Client: Which surface of YtrA, an HTH-type transcriptional repressor from Oceanivirga, does this nanobody cover?

Target: MEFNNKSPIYIQIVDEIIDDIIKKKYVAGEKMISIRDLAVKYTINQNTAMKCLKELELLGIIENRRGIGYFLTEDSKKISSLKKEKVKTSIKNFIKDMSVAGFTKDEIIELIEKEYE

Starting nanobody: QVQLVESGGGVVQTGDSLMLSCTVSGHISDISTLGWFRQTPRKQREFVAAILSGSGFPIYGNSVKGRFTVSRDNAKNMVYLRMNSLKPEDTAVYFCAVALKFRYGVSDTELYDYWGQGTQVTVSS

Predicted complex (target, then binder):
């Protein structure tokens, strides 16, 4: 994974992990990657890897079982809420880009419908 | 340009409840996250709670989880923090804050674009 300089590295990793969760690459209640393995996977130090897991825990996406590790939440509402936020952001950015390009709402809707054909 | 005004602070006793309000005005269509932080003298601002604008999904800091509830009223452009079972360690200036773009790191003060002036909460033993 290549990191950009627009946001902290740990936030970029969190975004990728959440994308993987949304794509159902993880099963509800599954044991998550350890701090050590996350650090190896992304070539980061363990403090940064811990920040990633702490952010996911704060969001309620993973749960710490003391002495065992982190586990993906079984609460699908938390996952779907984050999915809604990401989708909302993507739609807003798309609408801004289309408005800059001069498309009206009705033109955008027509184009979208055509792409689903 | 977003303006934030907190209200509802005051002096209460241990075990009491209090509700803070944050009125949000200005160009509010792009707000993604509404957060509450608190600060005691000589300490950095501590994350208290946040609510995601799109889903209404609440997020809580560990020290307040189970005692505090964040909520919003989109029609009035208000965010609330209901504080139950207050303790002397909850004594602080409470700030509301907003972020215009959704991104992770909701406890990171540097990701918030606008801040209110704060309201004092004092919990007597």
């Amino acid at each position: 994974m290549e990191f950009n300089n627009k946001s902290p590295i740990y936030i970029q990793i969190v975004d990728e992990i959440i994308d993987d969760i949304i794509k159902k690459k993880y099963v509800a209640g599954e044991k998550m990657i350890s701090i050590r393995d996350l650090a190896v996977k992304y070539t980061i130090n363990q403090n940064t890897a811990m920040k990633c897991l702490k952010e996911l825990e704060l969001l309620g996406i993973i749960e710490n079982r003391r002495g065992i590790g982190y586990f993906l939440t079984e609460d699908s509402k938390k996952i779907s809420s984050l999915k809604k936020e990401k989708v909302k952001t993507s739609i807003k950015n798309f609408i801004k880009d289309m408005s800059v390009a001069g498309f009206t709402k009705d033109e955008i809707i027509e184009l979208i419908e055509k792409e689903y054909e | 340009q977003v303006q934030l005004v907190e209200s509802g602070g005051g002096v209460v006793q241990t075990g009491d409840s209090l509700m803070l309000s944050c009125t949000v005005s200005g160009h509010i269509s792009d707000i993604s996250t509404l957060g509450w932080f608190r600060q005691t003298p000589r300490k950095q601002r501590e994350f208290v709670a946040a609510i995601l604008s799109g889903s209404g999904f609440p997020i809580y800091g560990n020290s307040v989880k189970g005692r505090f509830t964040v909520s919003r009223d989109n029609a009035k452009n208000m965010v609330y923090l209901r504080m139950n079972s207050l303790k002397p360690e909850d004594t602080a200036v409470y700030f509301c804050a907003v972020a215009l773009k959704f991104r992770y790191g909701v406890s990171d003060t540097e990701l918030y674009d606008y801040w209110g002036q704060g309201t004092q909460v004092t919990v007597s033993s």

Consultant: A mostly helical one. Numbering each chain sequentially, the binder's CDR3 lays Y104 against target I11, V14, D15, I18 and L59, and its backbone hydrogen-bonds to target E55. CDR2 meets target L58, L59, K78, S81 and E85, while CDR1 reaches target K92. All structures and binding outcomes here are computed, not measured. Each mutant is compared with the parent, the best design so far.

Client: Verdict on S107D?

Consultant: Predicted to be strongly detrimental. Binder S107 only grazes target E55 and L58, yet the mutant has no reliable docked position. The aspartate may be repelled by target E55.

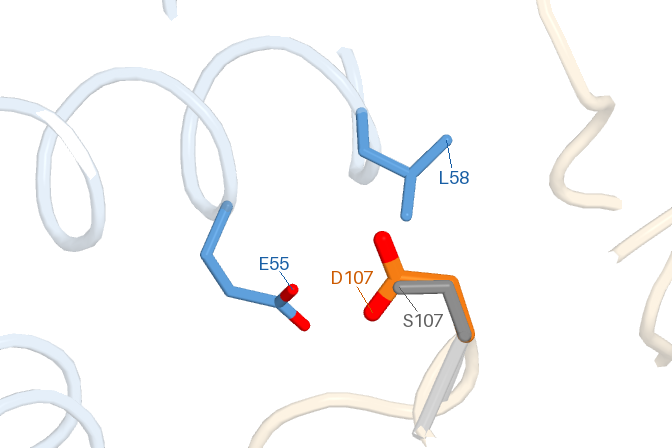
S107D overlaid on the parent's pose, with the old side chain gray, the new one orange and target E55 and L58 blue. The close-ups each come from a single predicted structure, whose polar contacts are dashed; only those that persist from model to model count as bonds in the text.

Client: How would binding shift if the binder took on S55R+Y104D?

Consultant: It is predicted to weaken sharply. Binder S55 hydrogen-bonds to target E85 and binder Y104 covers a largely hydrophobic patch, whereas the mutant cannot be placed with confidence. Trading that ring for an acid near target D15 looks costly, but either mutation could be responsible.

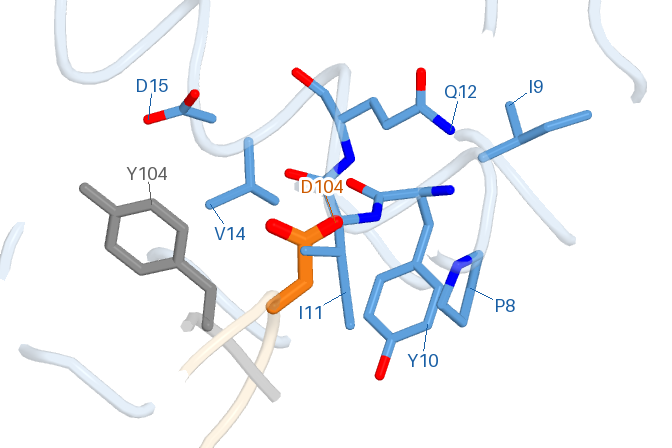
Y104D overlaid on the parent's pose, near target I11, V14 and D15.

Client: Is it true, as my colleague thinks, that G105R binds more poorly than the parent?

Consultant: Yes, far more poorly in the prediction. The backbone of binder G105 hydrogen-bonds to target E55, and with arginine no dependable complex emerges. Although the charges are complementary, the loop probably lacks room for a side chain here.

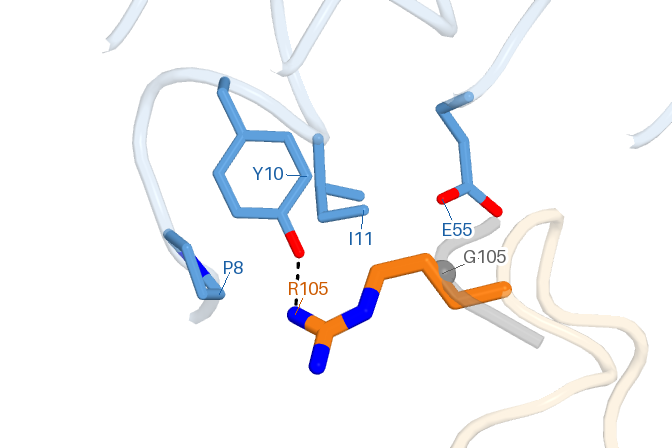
G105R with target P8, Y10, I11 and E55.

Client: How would D108K change the interaction?

Consultant: It is expected to weaken it. Both side chains only brush target Y10, and binder Y104 even gains hydrogen bonds to target D15 and K86. The contacts don't explain the loss.

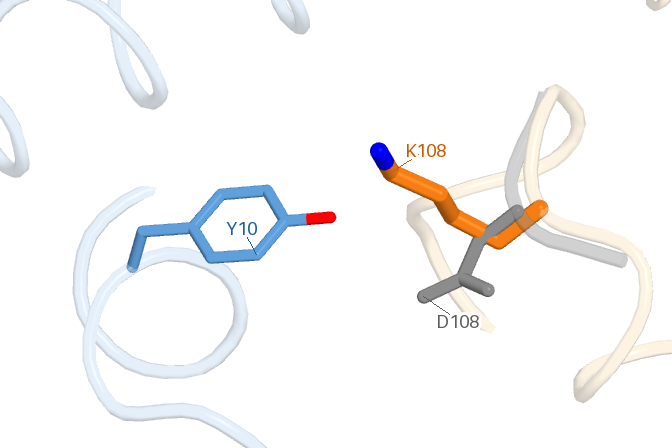
D108K beside target Y10.

Client: I'm worried R103T might wreck binding. Should I be?

Consultant: No, it is predicted to enhance it, and this mutant becomes the parent. Binder R103 has no lasting contact, and threonine merely skims target I11. The gains lie nearby: binder Y104 settles against target K86, binder V106 against target L59 and binder L111 against target I11. Removing a long, charged side chain may let CDR3 sit closer.

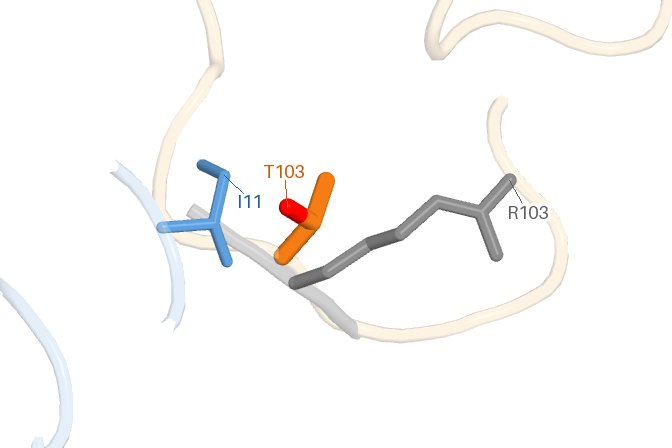
R103T beside target I11.

Client: Verdict on L111I?

Consultant: Detrimental, as modelled. Leucine rests against target P8 and I11, while isoleucine hardly reaches I11. Binder I59 gains contact with target L59, but the contacts just acquired by binder Y104 and V106 disappear. Branching closer to the backbone seems to fit less well.

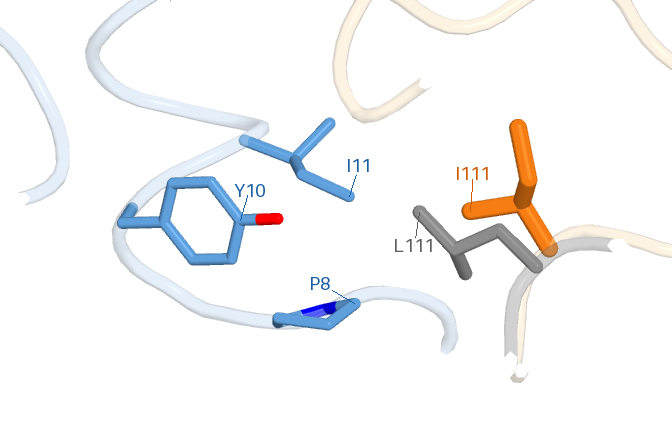
L111I with target P8, Y10 and I11.

Client: How would binding shift with V106N+D108P?

Consultant: It is predicted to weaken greatly. Binder V106 lies against target L58 and L59 and bonds through its backbone to target E55, and in this parent binder D108 hydrogen-bonds to target Y10. The mutant has no trustworthy placement. Asparagine may be too polar for the leucines, and proline cannot make that side-chain bond, but their effects aren't separable.

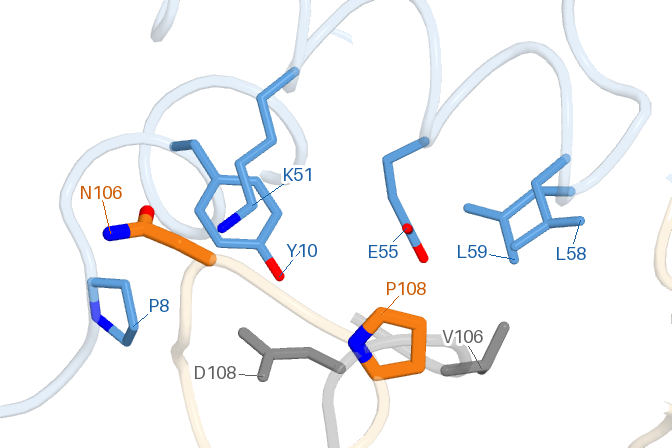
V106N+D108P overlaid on the parent's pose, near target Y10, E55, L58 and L59.

Client: My colleague thinks S32Y+F57Y binds more poorly than the parent. Is that true?

Consultant: No, it is predicted to bind more strongly, and both mutations carry forward. Binder F57 leans on target K78 and S81. Tyrosine instead lies along target S81, L82 and E85, hydrogen-bonds to the backbone of target L59, and bonds through its own backbone to target E85. The backbone of binder S53 gains bonds to target E85 and K92, though CDR3 gives up some packing. Binder position 32 goes from grazing target E85 to no stable contact. The new hydroxyl at 57 may anchor CDR2, but neither mutation appears alone.

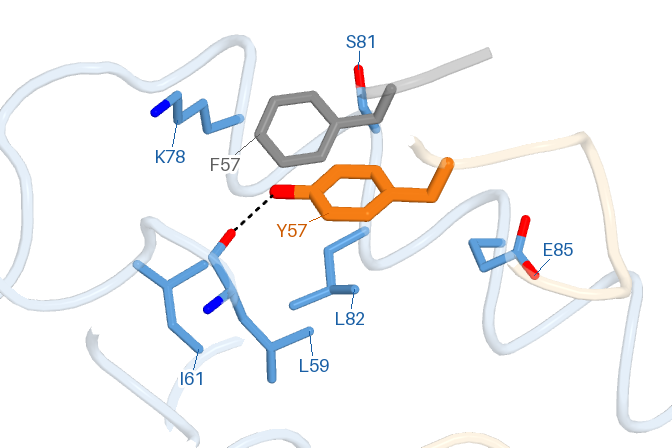
F57Y among target L59, K78, S81, L82 and E85.

Client: How would G56R+G105P change the interaction?

Consultant: It is expected to weaken it severely. The backbones of binder G56 and G105 bond to target E85 and E55 respectively, and the mutant finds no convincing pose. Proline has no amide hydrogen to donate, and arginine adds bulk. Together with G105R, this suggests that position 105 needs glycine's small size or flexibility.

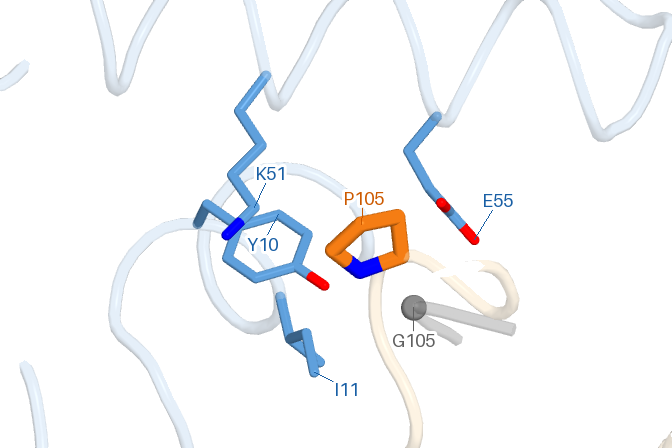
G105P overlaid on the parent's pose, near target Y10, I11, K51 and E55.

Client: Should I worry that G54R+Y57W might wreck binding?

Consultant: Yes, binding is predicted to worsen greatly. The backbone of binder G54 bonds to target E85, T89 and K92. Arginine lies against target E85, K88 and K92, with a backbone bond to K88, but brings its positive charge close to K92. Tryptophan touches target L59, I61, S81 and L82 without tyrosine's hydrogen bonds, and binder S53 loses its backbone bonds. The new packing apparently cannot replace that network.

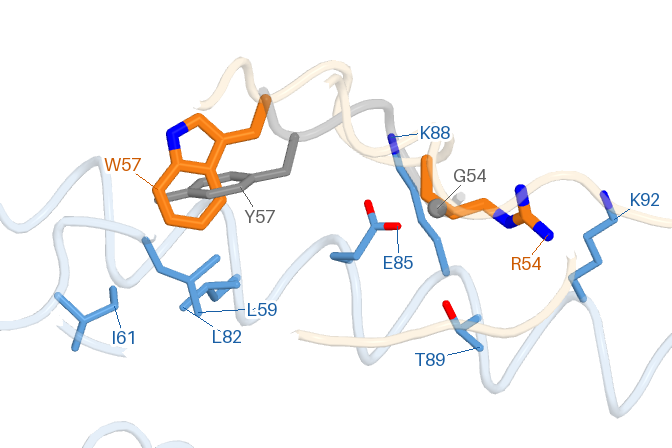
G54R+Y57W with target L59, I61, L82, E85, K88 and K92.

Client: Verdict on G54D+Y57F?

Consultant: Strongly detrimental in the prediction. Aspartate forms salt bridges with target K88 and K92, but glycine's backbone bonds go. Phenylalanine lacks tyrosine's hydroxyl and only skims target L59, K78 and S81. Binder S53 and G105 lose their backbone bonds too, so matching charges seems insufficient to compensate.

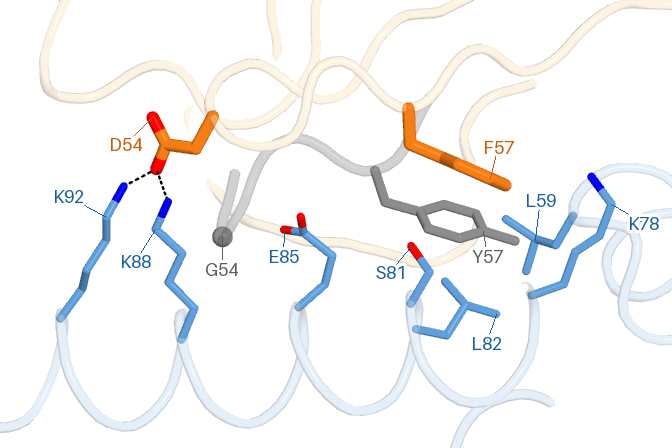
G54D+Y57F with target L59, K78, S81, E85, K88 and K92.

Client: How would binding shift if the binder took on S55R+I59F?

Consultant: Predicted binding falls steeply. Serine's hydrogen bonds to target E85 give way to arginine's glancing contact with target K84 and E85, while phenylalanine covers target L58 and L59 as isoleucine does. CDR3 gains contacts, but binder S53 and G54 lose backbone bonds to target E85. I suspect S55R, present in both poor mutants that alter this serine, though it is never isolated.

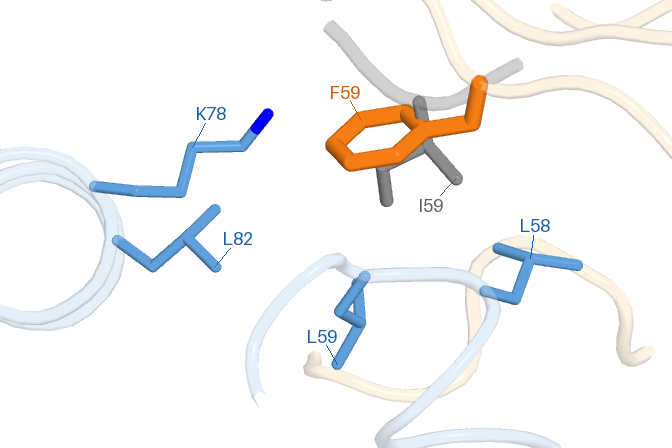
I59F with target L58, L59, K78 and L82.

Client: Is my colleague right that G56P binds more poorly than the parent?

Consultant: Yes, the prediction agrees. Glycine's backbone bond to target E85 is lost, and proline only brushes target S81. Binder Y57 picks up target K77 and K78, but binder L52 and S53 lose their hold on target E85. Proline's rigid ring and missing amide hydrogen probably disturb the turn.

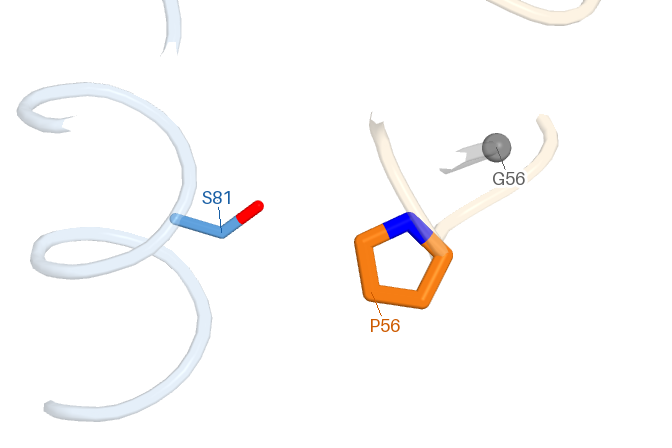
G56P near target S81, with the parent overlaid on the mutant's pose.

Client: How would G54K change the interaction?

Consultant: It is predicted to weaken it. Glycine's bonds to target E85, T89 and K92 vanish, and lysine finds no steady partner. Binder S53 loses its backbone bonds, and binder Y104 loses target I11. Since mutants with either charge at 54 fare poorly, the likely problem is fitting a side chain there.

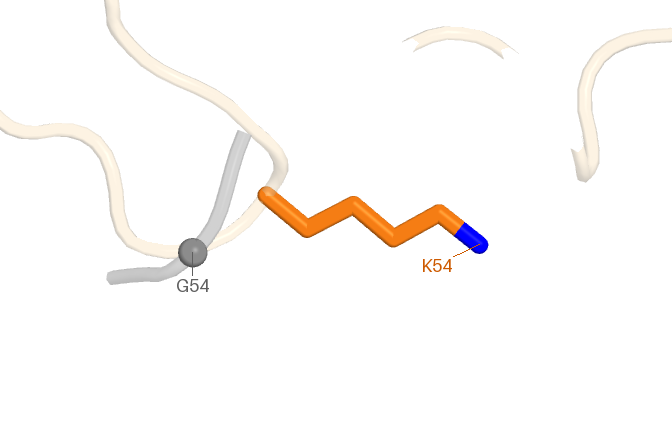
G54K with the parent overlaid on the mutant's pose and no target residue close enough to draw.

Client: I'm worried T103N+S107T might wreck binding. Should I be?

Consultant: Yes, a large loss is predicted. Binder T103 grazes target T89, while asparagine makes no lasting contact, and either residue at 107 only brushes target E55 and L58. CDR1 gains contacts, but binder S53 loses its backbone bonds and binder I59 leaves target L59. The local contacts don't explain so large an effect.

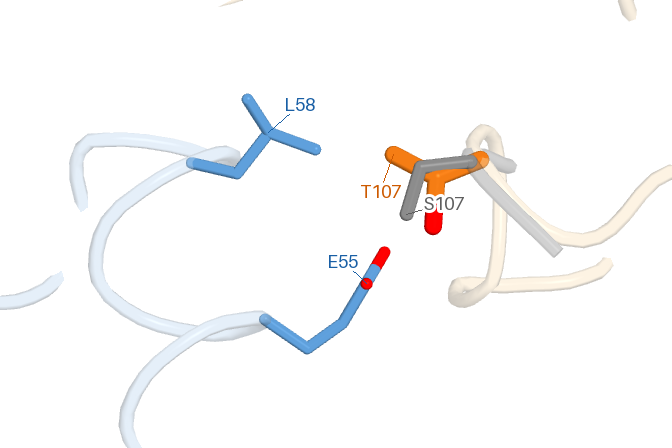
S107T beside target E55 and L58.

Client: Verdict on L52V+T103D?

Consultant: Computed to be highly detrimental. Binder L52 rests against target E85 and binder T103 skims target T89, but neither replacement holds a contact. The nanobody shifts, and its S53 and G54 lose backbone bonds to target E85. Valine may be too short to support CDR2, though the added charge could also matter.

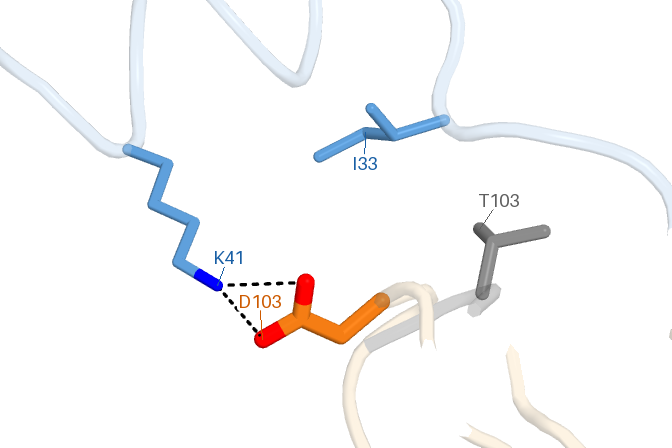
T103D with target I33 and K41, the parent overlaid on the mutant's pose.

Client: How would binding shift with D30S+D113N?

Consultant: It is predicted to strengthen, so both mutations are kept. Neither aspartate has a stable contact, nor does the asparagine, and the serine just grazes target K92. Binder S55 gains contact with target K84 and a bond to the backbone of target E85, while binder S53 loses its bond to E85 and binder L111 leaves target P8. Shedding negative charge may help against the target's glutamates, but the direct contacts don't explain the gain.

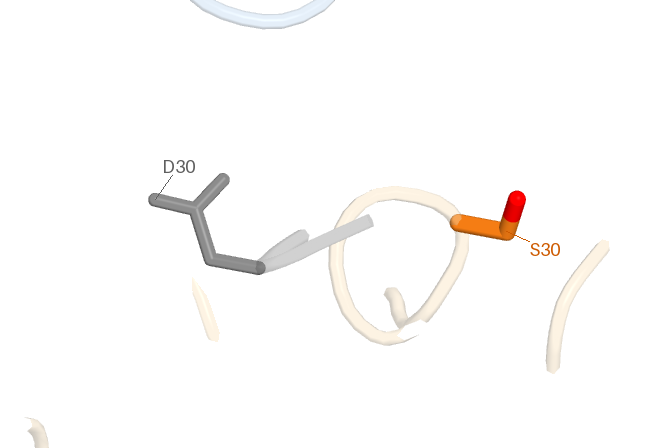
D30S with the parent overlaid on the mutant's pose and no target residue close enough to draw.

Client: Which design comes out best?

Consultant: The one carrying D30S+S32Y+F57Y+R103T+D113N. It is predicted to bind far better than the start, with a confidently modelled interface.

Final nanobody: QVQLVESGGGVVQTGDSLMLSCTVSGHISSIYTLGWFRQTPRKQREFVAAILSGSGYPIYGNSVKGRFTVSRDNAKNMVYLRMNSLKPEDTAVYFCAVALKFTYGVSDTELYNYWGQGTQVTVSS

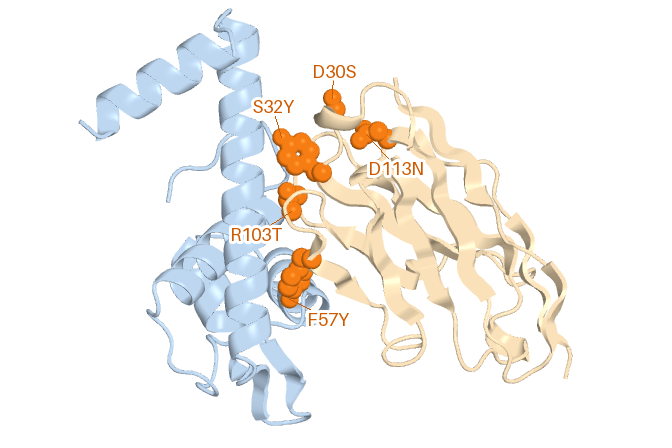
The whole final complex, with the target pale blue, the binder pale orange and side chains that differ from the start as orange spheres.

Client: What does this target want from a binder?

Consultant: The predictions favor loops that present their backbone to two target glutamates. Binder G54, S55, G56 and Y57 surround target E85, supported by binder L52, while binder G105 and V106 hold target E55. That argues for glycine at 54, 56 and 105 and a small hydroxyl side chain at 55.

They also favor well-fitted hydrophobic side chains: binder Y104 over target I11, V14 and I18, binder F102 and L111 near target I11, and binder F47, I59 and V106 around target L58. Tyrosine suits binder position 57 by combining packing with a hydrogen bond. In the final model, binder Y32 also engages target T89 and N93, and the CDR1 backbone holds target K92.

The predictions prefer threonine to arginine at binder 103, and neutral residues at the pair 30 and 113. They disfavor bulk, charge or proline in the glycine turns, aspartate at 107 and lysine at 108, and they suggest caution over any new salt bridge that costs backbone hydrogen bonds.